# Side-chain swaps in a nanobody against a phage integrase SAM-like domain

The target is a phage integrase SAM-like domain-containing protein from *Anaerosalibacter massiliensis*.

Target sequence: MSKVSNINYDDLYFLYENDCKLRNISPITIKGYEFAHKKFKDFAGNNLKCEDITQDLISEYILHLKDNLKPQTVNSYIFKISPVIKYGEEINYKIKKYRDS

Starting nanobody, numbered sequentially along the chain: QVQLQESGGGLVQPGGSLRLSCAASGSDFNADFVGWYRQVPGKERELVATIARDGTTAFADSARGRFTISRGNAKNTVYLQMNNLKPEDTAVYYCWSVGRDPDGINTWGQGTQVTVSS

All structures and outcomes here are computed rather than measured, and each change in binding reflects how a prediction rates that mutant's interface.

## CDR1 and CDR3 around the target's F14

The starting nanobody serves as the baseline. The first mutant combines F33→R in CDR1 with G99→Y in CDR3. F33 rests against the target's I7, D11, F14 and L15, while G99 only grazes F14. This mutant is expected to be a much weaker binder, and it has no reliable predicted placement. Putting a charge on a largely hydrophobic patch could be costly, as could replacing glycine with a ring, but the two effects cannot be separated.

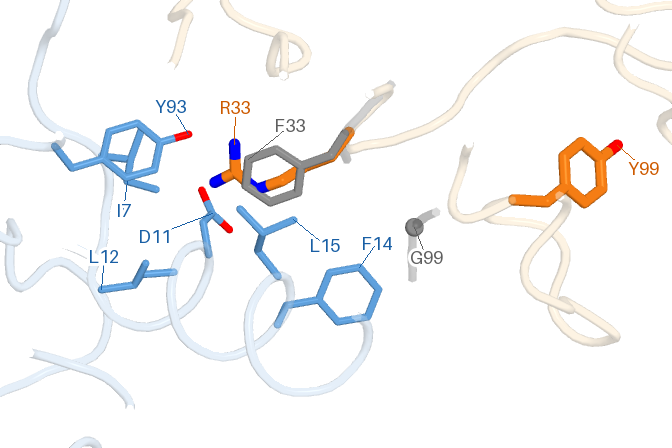
F33→R and G99→Y are overlaid on the baseline near the target's I7, D11, F14 and L15, with old side chains gray, new ones orange and target residues blue. Dashes in these pictures mark polar contacts in a single prediction; only those that persist from model to model count as bonds in the text.

G99→I changes only the glycine beside the target's F14. The modelled interaction gets far weaker, leaving the nanobody's position uncertain. Glycine takes little room and allows unusual backbone angles, so a branched side chain may crowd or distort the loop.

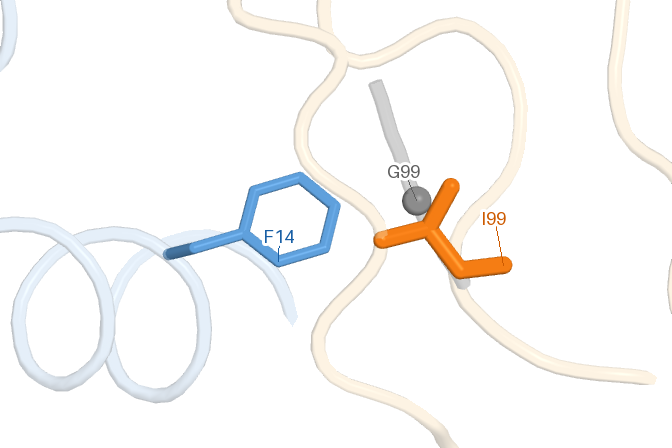
G99→I is shown beside the target's F14.

Next in CDR3 comes R100→Y. The arginine forms salt bridges with the target's D10 and D11, hydrogen-bonds to the D10 backbone and lies against F14. Predicted binding falls sharply, and no dependable arrangement emerges. Tyrosine could in principle meet the F14 ring, but it has no positive charge to offer the aspartates.

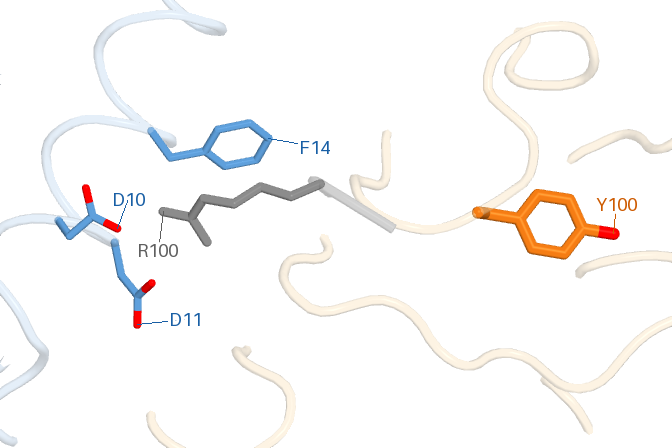
R100→Y is overlaid on the baseline near the target's D10, D11 and F14.

G99→L tries another aliphatic residue at the light contact with the target's F14. A much weaker binder is expected, with no trustworthy placement. Leucine branches farther from the backbone than isoleucine, so the trouble probably lies in adding bulk or losing glycine's flexibility, wherever the branch falls.

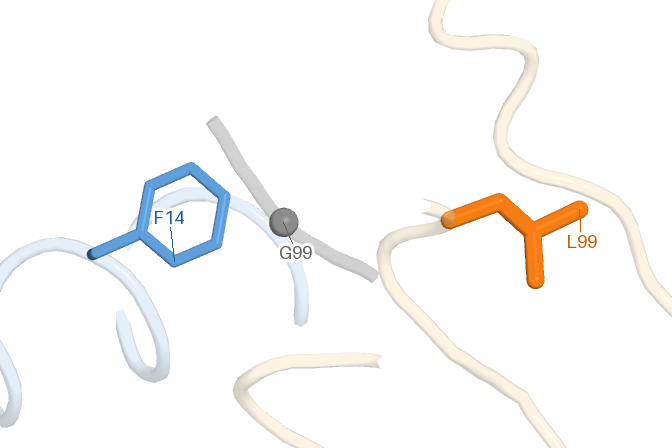
G99→L is overlaid on the baseline next to the target's F14.

R100→K keeps a positive charge at the position that engages the target's D10, D11 and F14. The modelled interaction gets weaker, and the binding geometry is unresolved. Charge alone seems insufficient. Arginine's flat guanidinium group can donate hydrogen bonds across a wider span than lysine's compact amine.

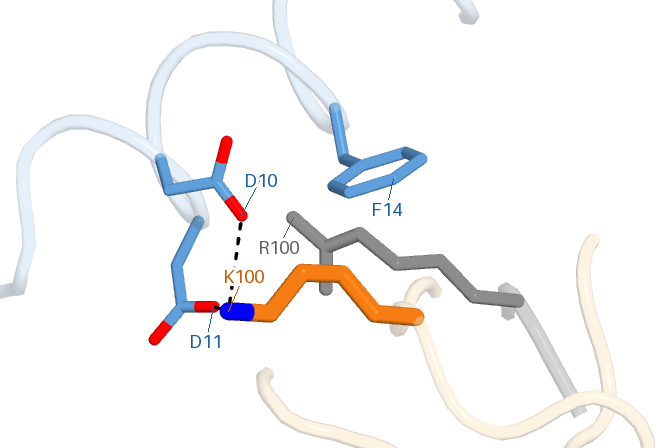
R100→K is shown with the target's D10, D11 and F14.

## CDR2 and CDR3 along the target's helices

The next mutant pairs F59→G in CDR2 with N106→Q in CDR3. F59 only brushes the target's I91, and N106 has no consistent partner. The pair is expected to make a stronger binder, and both swaps enter the baseline. G59 forms a backbone-to-backbone hydrogen bond with I91, while Q106 lies against the target's N18 and hydrogen-bonds to its backbone.

Elsewhere, the nanobody's E44 gains a salt bridge with the target's R23, its Y37 loses a hydrogen bond to the target's D19, and its D32 comes close to the like-charged D11 of the target. Glycine may permit a closer approach and glutamine may supply extra reach, but neither can be credited alone.

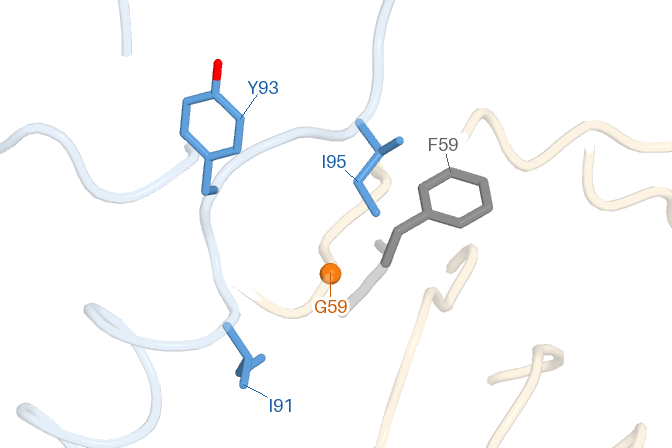
F59→G is shown near the target's I91, Y93 and I95.

On this baseline, R100→K again replaces the arginine that meets the target's D10, D11 and F14. The modelled interaction becomes much weaker, and the complex cannot be placed with confidence. The added hydrogen bonds elsewhere apparently do not make up for the arginine.

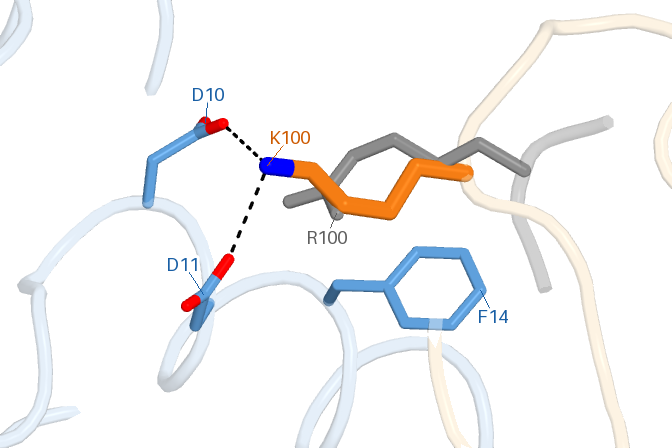
R100→K appears beside the target's D10, D11 and F14.

T57→E alters a CDR2 residue that has only glancing contact with the target's S5 and Y93. The modelled interaction gets stronger, so E57 is carried forward. The glutamate merely skims Y93, and its direct contacts do not explain the gain. Longer-range attraction to the target's nearby K94 and K96 is possible, although no salt bridge appears.

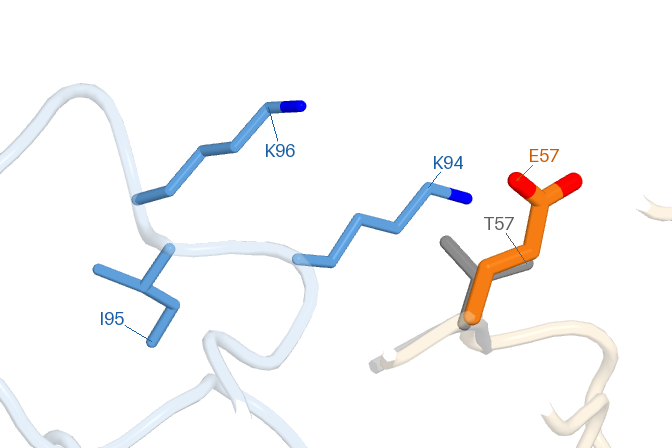
T57→E is shown near the target's K94, I95 and K96.

With E57 in place, R100→K is applied to the same contacts with the target's D10, D11 and F14. The result is expected to be a far weaker binder, again without a reliable placement. The preference for arginine seems to survive the change in CDR2.

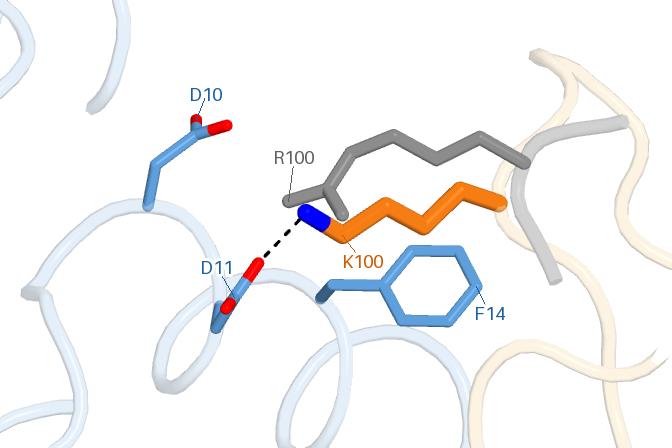
The target's D10, D11 and F14 are drawn around R100→K.

R100→I and G104→S then change CDR3 together. R100 holds the target's D10 and D11 and rests on F14, while G104 lightly touches F14 and N18. Predicted binding drops steeply, and no clear docking geometry remains. Isoleucine cannot form salt bridges, which could account for the loss, but the serine's share is unknown.

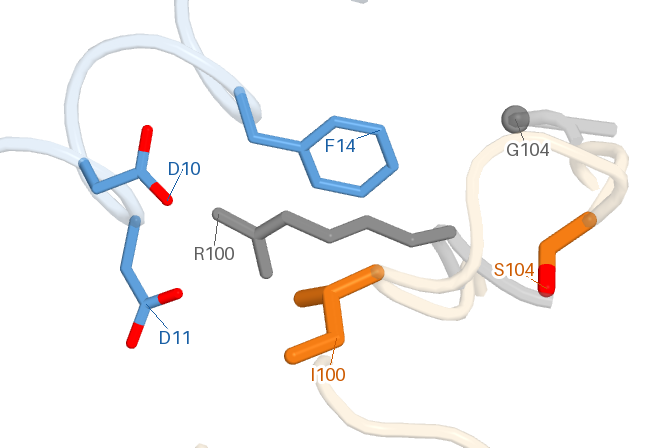
R100→I and G104→S are overlaid on the baseline, with the target's D10, D11 and F14 drawn.

## The neighbors of the target's D11 and N18

D32→L replaces a CDR1 aspartate that touches the target's F14 and sits close to the negative charge of D11. The modelled interaction gets much weaker, and the nanobody's placement becomes uncertain. The contacts do not explain this, since leucine should remove a repulsion and suit an aromatic neighbor. D32 may instead help shape its own loop or position the nanobody's R100.

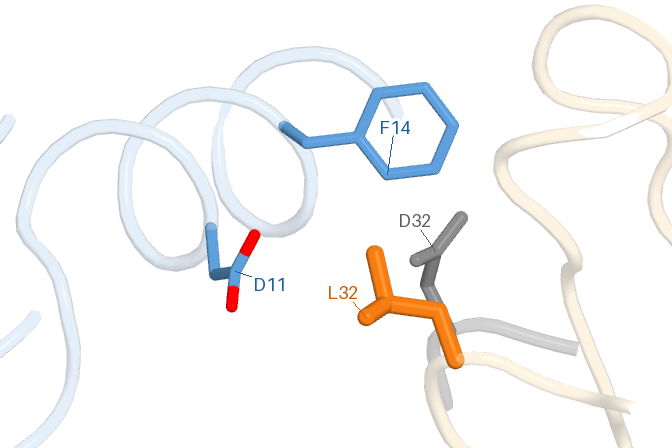
D32→L is shown with the target's D11 and F14.

Q106→F removes a glutamine that, in the current baseline, lies against the target's N18 and hydrogen-bonds to both its backbone and its side chain. This mutant is expected to bind far more weakly. It docks differently, with F106 against the target's I7, D11, F14 and L15, the patch that the nanobody's F33 covers in the baseline. The ring cannot reproduce glutamine's hydrogen bonds, and it may draw the nanobody into a poorer arrangement.

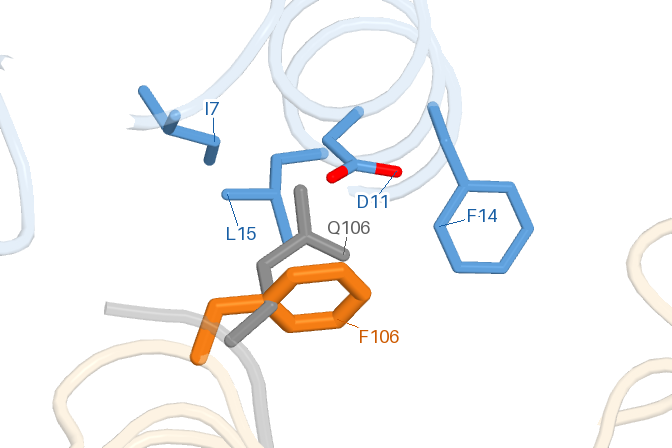
Q106→F is shown near the target's I7, D11, F14 and L15, with the two nanobodies superimposed.

## CDR2 beside the target's I91

G59→F and G99→N replace two glycines at once. G59 makes the backbone hydrogen bond with the target's I91, and G99 grazes F14. The modelled interaction weakens greatly. F59 keeps the bond to I91 and adds one from its backbone to the target's N92, while N99 still only grazes F14. The nanobody's Q106 loses its bond to the N18 backbone, and its D32 moves away from the target's D11. The earlier results at position 99 make asparagine a plausible cause, but either swap could contribute.

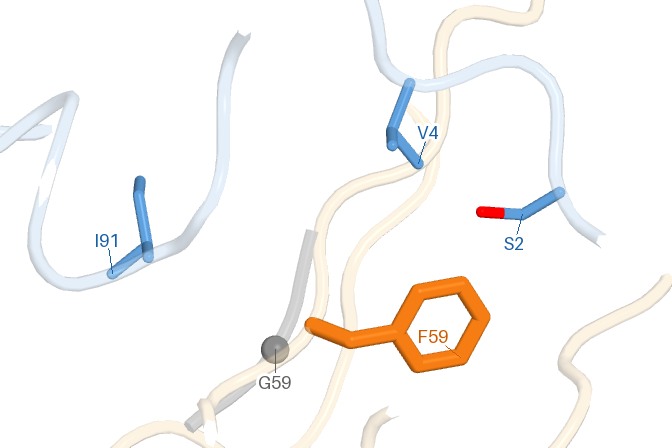
G59→F is shown with the target's S2, V4 and I91.

G59→Y changes only the glycine whose backbone pairs with the target's I91. A weaker binder is expected. Y59 preserves that hydrogen bond and also leans on the target's K94, so the contacts do not account for the loss. Glycine's small size or backbone freedom may matter more here than additional contact from a ring.

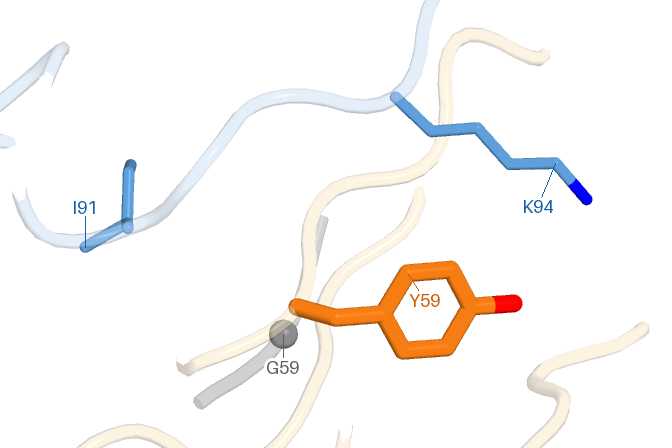
G59→Y is shown beside the target's I91 and K94.

A58→V enlarges the neighboring CDR2 residue, which sits against the target's I91 and Y93. The mutant is expected to be a stronger binder, and V58 joins the baseline. The nanobody shifts, and valine now touches the target's I7 and I91. The nanobody's T50 gains contact with the target's L15, and its D54 forms a salt bridge with the target's K49. In exchange, its L47 leaves I91 and its D61 loses a hydrogen bond to the target's N92. Valine probably fills the hydrophobic space between the isoleucines better, though the rearranged contacts may also help.

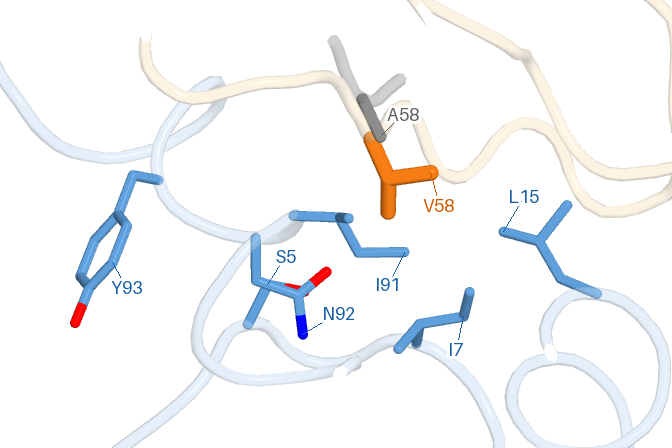
A58→V is shown among the target's I7, L15, I91 and Y93.

## CDR3 over the target's D10 to N18

V98→T puts a hydroxyl in place of a methyl group on a residue that rests against the target's F14 and N18. The modelled interaction gets far weaker. T98 retains only the F14 contact, and the nanobody shifts so that its D32 leaves the target's D11 and F14 and its F33 leaves I7. Its framework residues Y37, E44 and L47 make new contacts with the target's N18, R23 and I91, respectively. Because threonine and valine have similar shapes, the site probably needs a nonpolar surface.

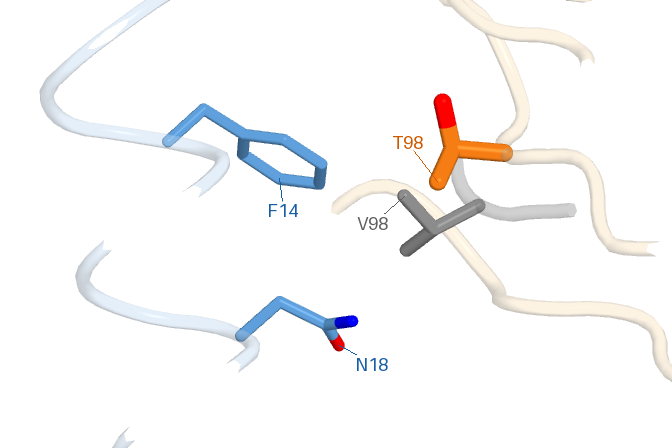
V98→T is shown with the target's F14 and N18.

R100→E reverses the charge that faces the target's D10 and D11 beside F14. Much weaker binding is predicted, with no credible placement. Glutamate would be expected to repel the aspartates that arginine attracts.

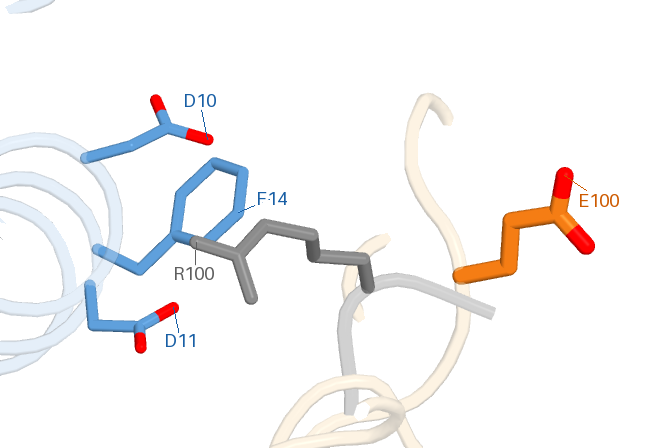
R100→E is shown near the target's D10, D11 and F14.

On the V58 baseline, R100→K once more replaces the arginine at the target's D10, D11 and F14. The mutant is expected to be a much weaker binder. The nanobody shifts, K100 has no lasting contact, and the nanobody's R53 takes over the salt bridges with D10 and D11. Its D32 again leaves D11 and F14, and its F33 leaves I7. The aspartates seem to favor arginine, but recruiting one from another loop appears to disturb the surrounding fit.

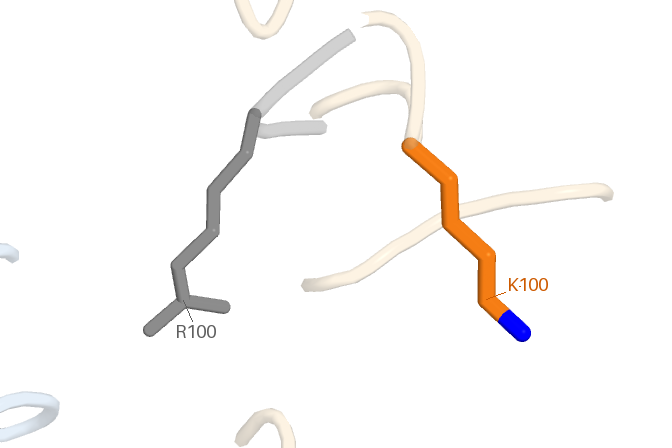
R100→K is shown with the two nanobodies superimposed and no target residue close enough to be drawn.

G104→R adds a long, charged side chain where glycine skims the target's F14, N18 and K21. The modelled interaction gets weaker. R104 forms a salt bridge with the target's D11 and lies against F14, and the nanobody shifts. Its Y37 gains a hydrogen bond to the target's N18 and its W96 reaches F14, but D32 and F33 lose the same contacts as in the previous mutant. The added arginine may compete for a site that R100 already serves, displacing CDR1 as it does so.

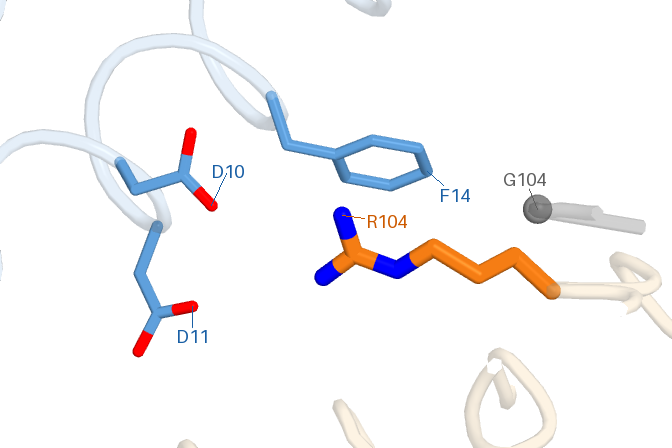
G104→R is shown near the target's D10, D11 and F14, with the two nanobodies superimposed.

## The whole interface

The best design carries T57→E, A58→V, F59→G and N106→Q. It is expected to be a much stronger binder than the starting nanobody, although its predicted interface is only moderately confident.

Final nanobody: QVQLQESGGGLVQPGGSLRLSCAASGSDFNADFVGWYRQVPGKERELVATIARDGTEVGADSARGRFTISRGNAKNTVYLQMNNLKPEDTAVYYCWSVGRDPDGIQTWGQGTQVTVSS

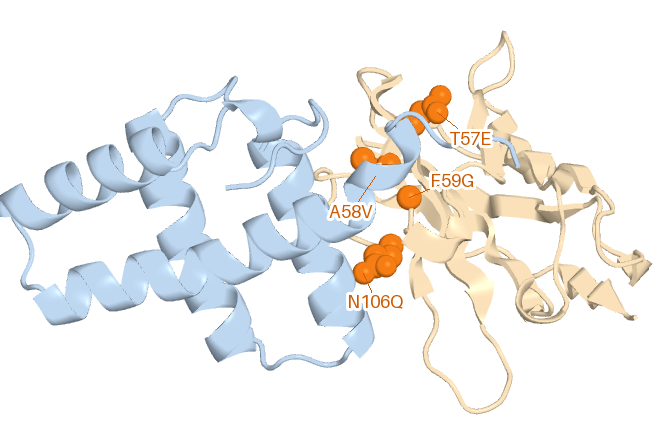
The final complex is shown with the target pale blue, the nanobody pale orange and the side chains that differ from the start as orange spheres.

The predictions favor arginine at nanobody position 100, where it spans the target's D10 and D11 and lies against F14. Even lysine is a poor substitute. They also favor nonpolar cover for the target's I7, F14, L15 and I91, supplied by the nanobody's F33, V58 and V98. Of these, F33 is never changed alone, so its case rests mainly on its contacts. The nanobody's W96 and W108, which touch the target's L15 and L22, are untested.

Around this core, the favored design has glutamine at 106 to hydrogen-bond with the target's N18, and glycine at 59 with its backbone paired to I91. Glutamate at 57 and aspartate at 32 are also preferred, for reasons their contacts leave unclear.

The predictions argue against bulk at 99, aromatic rings at 59 or 106, a hydroxyl at 98 and an extra arginine at 104. A new contact can accompany weaker modelled binding, especially when the nanobody shifts and CDR1 loses part of its hold on the target's I7 and F14.